# A minibinder for an SbtR-like C-terminal domain

The target is the transcriptional regulator SbtR-like C-terminal domain-containing protein from *Virgisporangium aliadipatigenens*.

Target sequence: MEADMTGQLEQLTSDVVALTKERDAGKALGDFFVKLVLHHPEEATFAASGEDSSLRQALAVLLQRAQRGGTMRKDIGVDDLLLLAVGAVAAVGHAGEDESARRRTVTVFRDGLKGRRLSRGR

Starting binder: SETASELRAKIDEAAEKSRDLFRRIRAIGDPNSPESRELFKQAKATLGSLFALAARLMDEEDEEERRRRQ

This is the structural model for those sequences.
């Protein structure tokens, strides 16, 4: 248990540092979303609970940056992002140990964040 | 007010602190000891600080970009 928990915190630390090094906010958000779903599902679930957290706040800022840059859909907030992350965690769980299916699944969710001017309702 | 460079230095310091805490937890080798529990609490707190610094850095980088466009 100690090794698993320490490894998880160490990985999350590295993932946040990597997040800060990516100049493209849309890419940073997408990459971190994938890592959050695949490697930090408990953190995603806690942040989605609606309680204020430093992770939730950082995601809110990053989402706003990506939306201002035009790479992420503007019709979602951080609560929607986190609902999608929790949904992706559940979907990935159903893929079991099939790593390619897990990766395909989360990347489909990530790509859904990139919605442009949706033609539906035009 | 802090610059993006100063915030990045603080991020690096927080990341180093977290890694030192991980090394100390591993050296104890007993996750249920009071010492290990305290170190995990500190590691989680340092990670919270890291998220807050990341948010501040992103805001400061956007502000610096806006100033350049004026």
């Amino acid at each position: 248990m100690e090794a698993d928990m320490t490894g998880q915190l160490e990985q999350l630390t590295s993932d946040v540092v990597a997040l800060t090094k990516e100049r493209d906010a849309g890419k940073a958000l997408g990459d971190f979303f994938v890592k959050l779903v695949l490697h930090h599902p408990e953190e995603a679930t806690f942040a989605a609970s609606g309680e204020d957290s430093s992770l939730r706040q950082a995601l809110a800022v990053l989402l706003q940056r990506a939306q201002r840059g035009g790479t992420m859909r503007k019709d979602i907030g951080v609560d929607d992002l986190l609902l999608l992350a929790v949904g992706a965690v559940a979907a990935v769980g159903h893929a079991g140990e099939d790593e390619s299916a897990r990766r395909r699944t989360v990347t489909v969710f990530r790509d859904g964040l990139k919605g442009r001017r949706l033609s539906r309702g035009r | 007010s802090e610059t993006a460079s100063e915030l990045r230095a603080k991020i690096d310091e927080a990341a180093e602190k977290s890694r030192d805490l991980f090394r100390r937890i591993r050296a104890i080798g007993d996750p249920n000891s009071p010492e290990s529990r305290e170190l995990f609490k500190q590691a989680k707190a340092t990670l919270g600080s890291l998220f807050a610094l990341a948010a501040r850095l992103m805001d400061e980088e956007d502000e610096e970009e806006r100033r350049r466009r004026q």

Nothing here is measured: every structure and every effect on binding is a prediction.

## Contacts with the target's first helix

The first design puts valine in place of Ala15, leucine in place of Ile25 and arginine in place of Phe40. Ala15 and Ile25 only graze the target, while Phe40, on binder helix 2, covers target Glu2, Met5, Thr6 and Leu9. Predicted binding drops sharply. No reliable pose emerges, perhaps because arginine brings charge to a largely nonpolar patch.

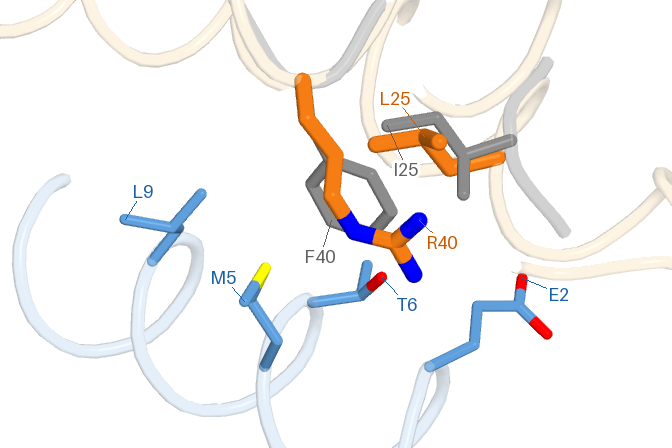
Arginine at 40 and leucine at 25, overlaid on the starting pose near target Glu2, Met5, Thr6 and Leu9, with old side chains gray, new ones orange and target residues blue. Only one of the repeated predictions is pictured each time, with dashes for its possible hydrogen bonds; a bond that most other predictions lack is treated as absent in the text.

Again from the starting binder, tyrosine goes in place of Gly29, a loop residue without steady contacts, and glutamate in place of Leu50, which rests on target Val16. This is predicted to be a much weaker binder. Its placement is uncertain; burying a carboxylate against valine would be costly.

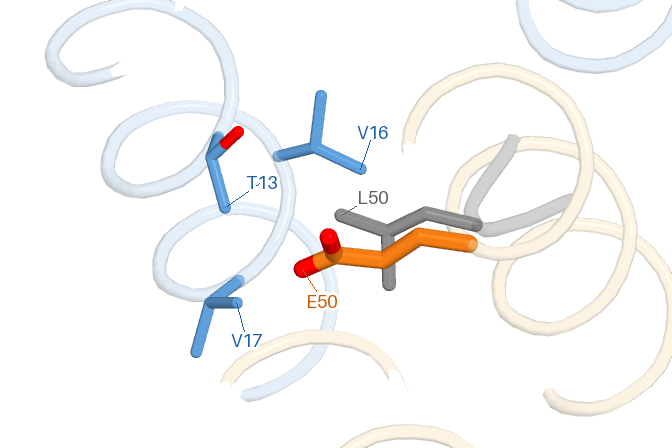
Glutamate at 50, overlaid on the starting pose near target Thr13, Val16 and Val17.

Next come leucine in place of Phe40 and glutamate in place of Ala55, which lies against target Ala58 and Val61. The variant falls far behind the starting binder in the prediction. The pose shifts, Leu40 merely brushes target Glu10, and Glu55 finds no steady partner. Lost ring surface and added charge could both contribute.

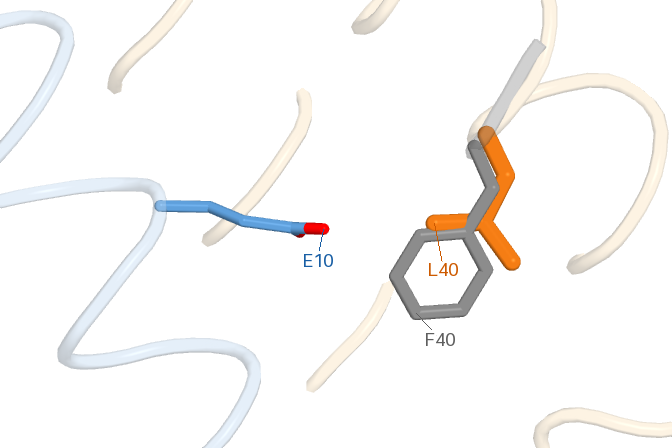
Leucine at 40 near target Glu10, with the old binder overlaid.

## Binder helix 2 and its neighbours

The next design has serine in place of Gly48, whose backbone hydrogen-bonds to target Ser54, and tryptophan in place of Glu61, which forms a salt bridge with target Arg65. Predicted binding rises, and this becomes the working design. Ser48 adds a hydrogen bond to Ser54, Trp61 lies across target Thr20, Glu22 and Arg23, and binder Arg8 engages Thr20 more fully. The broad indole may be worth more than an exposed salt bridge, though serine could share the credit.

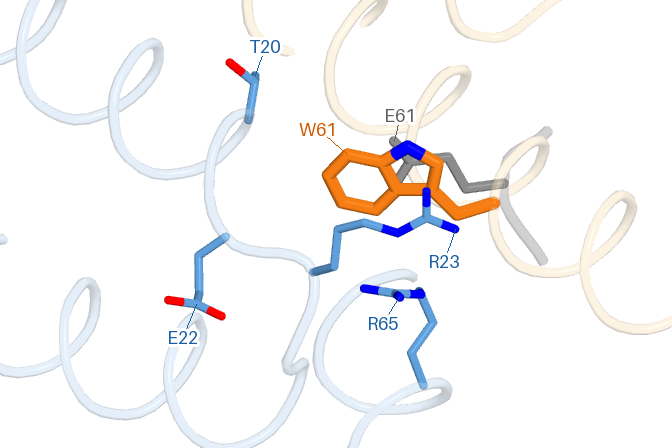
Tryptophan in place of Glu61, with target Thr20, Glu22, Arg23 and Arg65.

Isoleucine now goes in place of Arg37, which has no steady contact, and leucine in place of Phe51, which nestles among target Leu12, Val16, Phe32, Ser54, Leu55 and Ala58. The model makes this a far weaker binder. It docks differently, with Leu51 on target Leu83 and Val86 and Ile37 grazing Arg73 and Asp75. The contacts do not reveal which substitution drives the move.

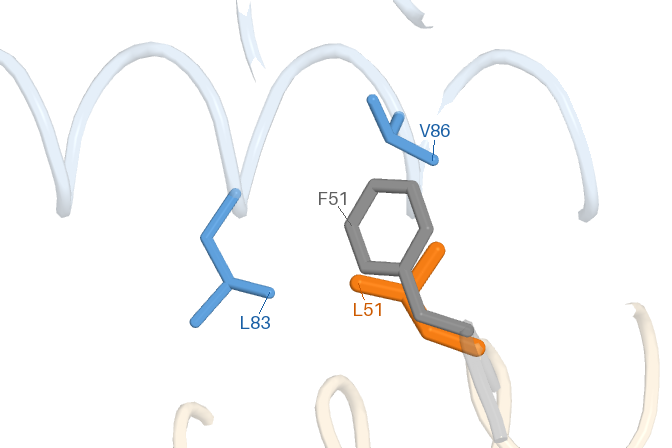
Leucine at 51 near target Leu83 and Val86, with the old binder overlaid.

Three substitutions follow: aspartate in place of Ser48, phenylalanine in place of Met58 and valine in place of Asp59. Ser48 bonds to target Ser54, Met58 spans target Val61, Leu62 and Arg65, and Asp59 skims Val61. The variant is predicted to underperform the working design badly. No dependable pose results; a rigid ring may not fit where flexible methionine does, and aspartate may be hard to bury.

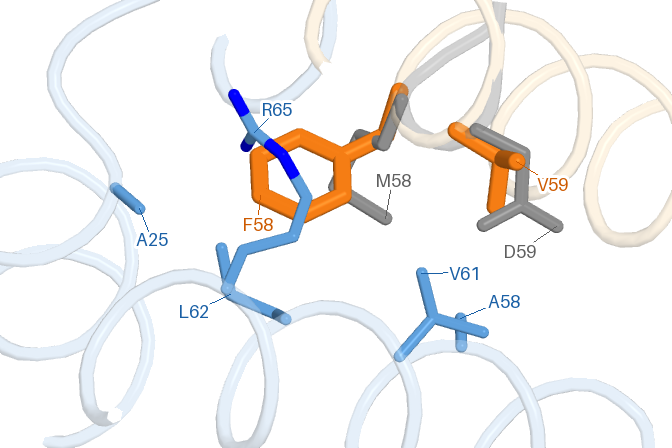
Phenylalanine at 58 and valine at 59, overlaid on the earlier pose near target Ala58, Val61, Leu62 and Arg65.

Another design takes isoleucine in place of Leu50, leucine in place of Phe51 and leucine in place of Asp59, whose partners include target Val16, Leu55 and Val61, respectively. Computed binding improves, making this the working design. Ile50 reaches target Val17, Leu51 sits on Val16, Ser54 and Leu55, and Leu59 presses on Val61. Binder Leu47 and Ile25 gain contacts with target Val16 and Thr6, while Ser48 loses its hydrogen bonds. Nonpolar packing spread along the helix plausibly explains the gain. Leucine at 51 is therefore acceptable in this setting.

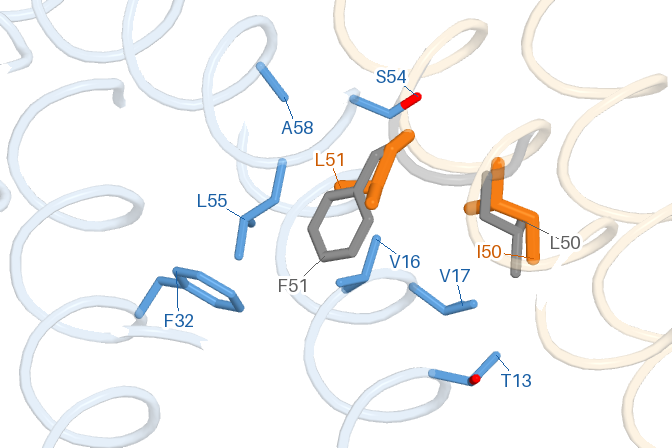
Leucine at 51 and isoleucine at 50, with target Val16, Val17, Phe32, Ser54 and Leu55.

Then isoleucine goes in place of Ala15 and arginine in place of Ser48, residues that lightly touch target Val17 and Ser54, respectively. Binding is expected to be much weaker. The binder has no convincing placement, suggesting that at least one position lacks room for a larger side chain.

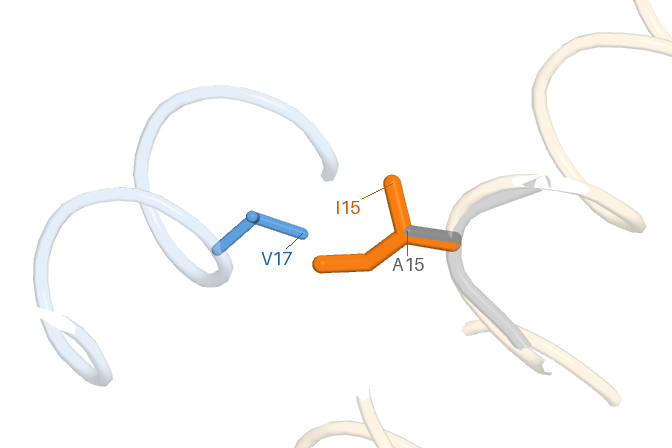
Isoleucine at 15, overlaid on the earlier pose near target Val17.

The following design has phenylalanine in place of Leu47, which contacts target Leu12, Thr13 and Val16, and serine in place of Ala55, now only just touching target Ala58 and Val61. It trails the working design by a wide predicted margin. The binder relocates, with Phe47 on target Leu83, Leu84, Gly87 and Phe109, and Ser55 without a steady partner. The ring may be too bulky for leucine's site.

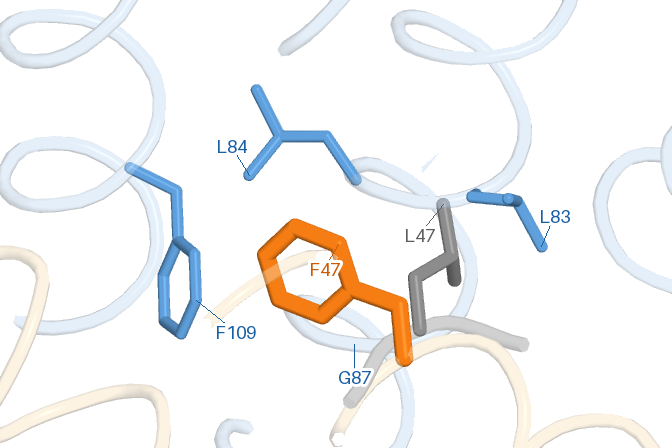
Phenylalanine at 47 near target Leu83, Leu84, Gly87 and Phe109, with the old binder overlaid.

## Aromatic and charged positions across both binder helices

Here histidine goes in place of Arg26, tryptophan in place of Phe40 and tryptophan in place of Ile50. Arg26, on binder helix 1, pairs with target Glu10, Phe40 covers target Met5, Thr6 and Leu9, and Ile50 meets target Val17. Predicted binding falls steeply. The pose is unresolved; mostly neutral histidine would weaken the salt bridge, and either indole could crowd the interface.

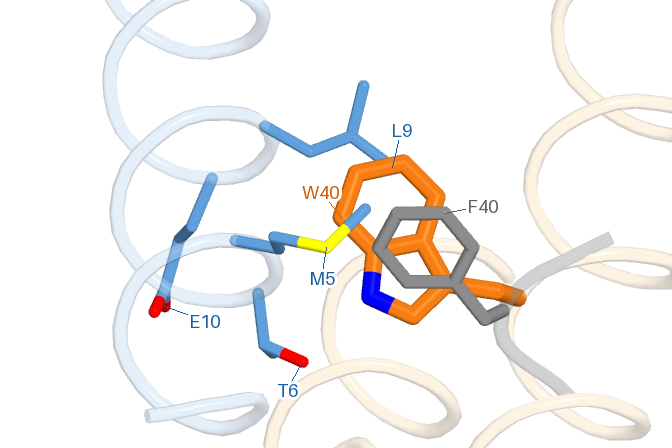
Tryptophan at 40, overlaid on the earlier pose near target Met5, Thr6, Leu9 and Glu10.

Next are tyrosine in place of Phe22, glycine in place of Ala54 and glycine in place of Ala55. Phe22 lies on target Thr6, Leu9 and Glu10, while the alanines graze target Thr20, Ala58 and Val61. The result is a far weaker binder in the model. No firm pose appears; adjacent glycines could loosen helix 2, and tyrosine's hydroxyl may fit poorly.

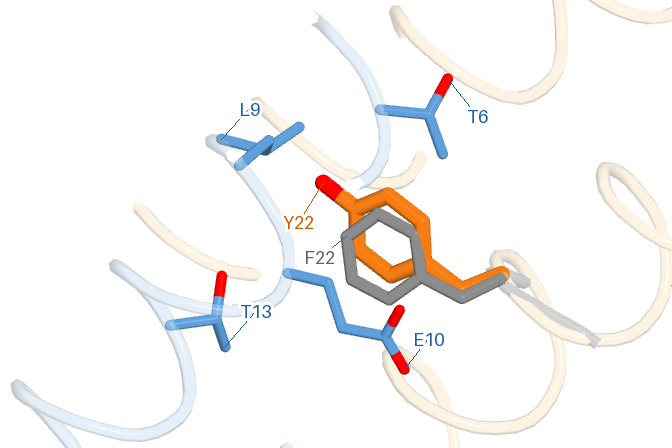
Tyrosine at 22, overlaid on the earlier pose near target Thr6, Leu9, Glu10 and Thr13.

Tryptophan in place of Phe40 returns, now with arginine in place of Leu51, altering the contacts around target Leu9 and Val16. This design is predicted to do much worse than the working design. It lacks a trustworthy pose. Arginine seems ill suited to the pocket lined by target Val16 and Leu55, although tryptophan remains a suspect too.

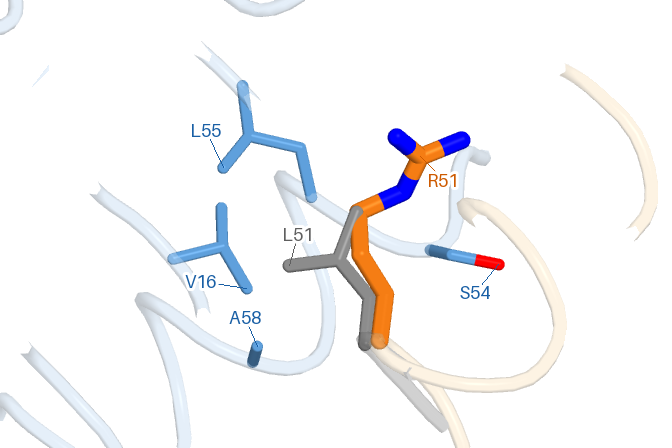
Arginine at 51, overlaid on the earlier pose near target Val16, Ser54, Leu55 and Ala58.

Histidine in place of Phe22 comes with two reversions: phenylalanine in place of Leu51 and glutamate in place of Trp61. The outgoing residues sit on the target's Thr6, Leu9 and Glu10, the Val16 pocket, and the Glu22–Arg23 loop, respectively. Predicted binding goes down. His22 keeps the old contacts and hydrogen-bonds to the backbone of target Thr6, Phe51 regains target Leu12, and Glu61 pairs with target Arg65 again. Binder Arg8 loses some hold on target Thr20. That extra hold arrived alongside Trp61, hinting that the indole helps seat this end.

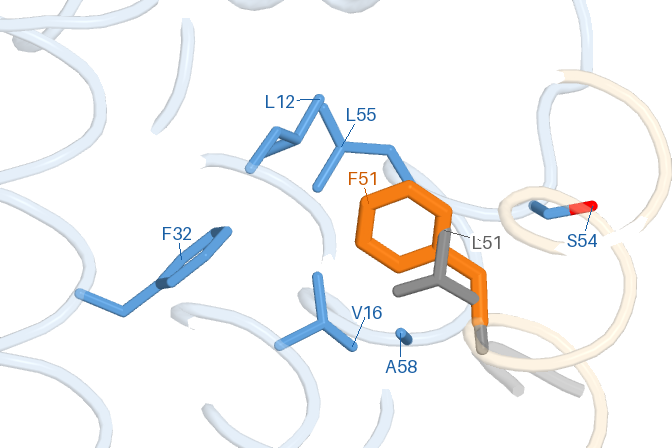
Phenylalanine in place of Leu51, with target Leu12, Val16, Phe32, Ser54, Leu55 and Ala58.

Phenylalanine in place of Leu51 is next paired with valine in place of Arg26, the partner of target Glu10. This variant is computed to bind far more weakly. Its docking is uncertain. Since Phe51 fits the pocket in several other designs, losing arginine is the likelier cause.

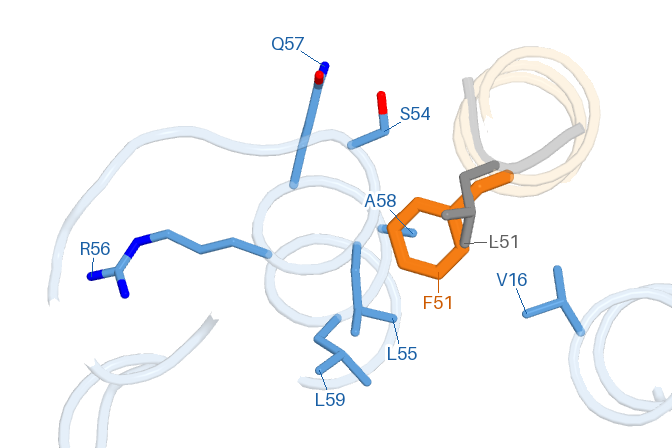
Phenylalanine at 51, overlaid on the earlier pose near target Val16, Ser54, Leu55 and Ala58.

## The two ends of the interface

Glutamine goes in place of Ile11, which leans on target Thr20, and asparagine in place of Asp62, which forms salt bridges with target Arg65 and Arg68. The design falls well short of the working design in predicted binding. No credible pose is found. Asparagine keeps aspartate's shape without its charge, and glutamine makes a nonpolar contact polar; either could matter.

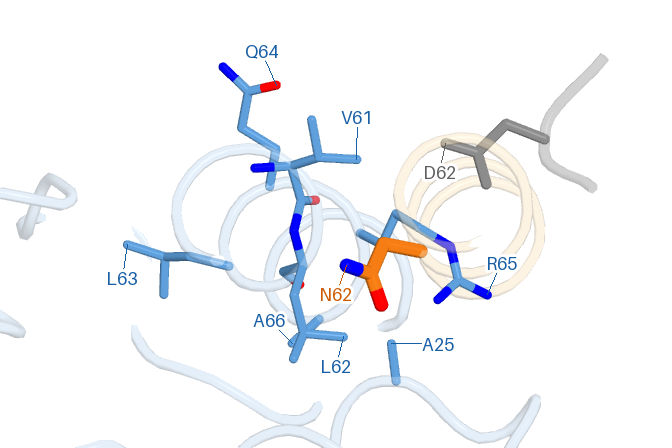
Asparagine at 62, overlaid on the earlier pose near target Val61, Leu62 and Arg65.

At the opposite end, tyrosine goes in place of Phe22, asparagine in place of Arg26 and methionine in place of Phe40, the trio gripping target Met5, Thr6, Leu9 and Glu10. Modelled binding declines sharply. The pose shifts, none of the three keeps a steady contact, and binder Pro31 and Ile50 also let go. The cluster probably anchors this end, though individual contributions cannot be separated.

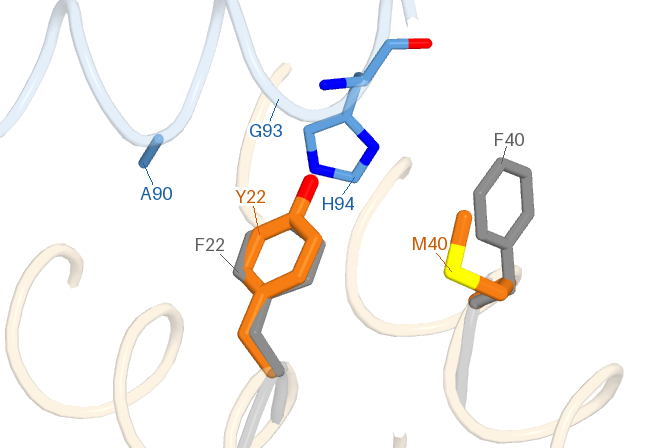
Tyrosine at 22 and methionine at 40 near target Ala90, Gly93 and His94, with the old binder overlaid.

## What the target wants

The best design overall carries Ser48, Ile50, Leu51, Leu59 and Trp61. It has a confidently modelled interface and is predicted to bind far better than the starting binder.

Best binder: SETASELRAKIDEAAEKSRDLFRRIRAIGDPNSPESRELFKQAKATLSSILALAARLMLEWDEEERRRRQ

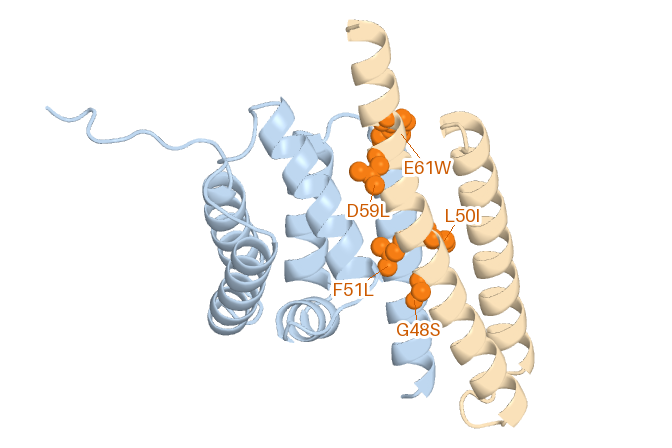
The final complex, with the target pale blue, the binder pale orange and side chains that differ from the start as orange spheres.

Substitutions were always combined, so each preference is an inference. The predictions favor phenylalanines at binder positions 22 and 40 over target Thr6 and Leu9, with Arg26 facing target Glu10. Through the middle, they favor medium-sized nonpolar side chains at binder 47, 50, 51, 58 and 59, against target Leu12, Val16, Val17, Leu55 and Val61, although 51 also accommodates phenylalanine. At the far end, they favor binder Arg8 and Ile11 on target Thr20, Trp61 on the target's Glu22–Arg23 loop, and Asp62 beside target Arg65 and Arg68.

They argue against charge at binder 40, 48, 50, 51 or 55, bulkier residues at 15, 47 or 50, paired glycines within helix 2, and giving up the salt bridges of Arg26 or Asp62.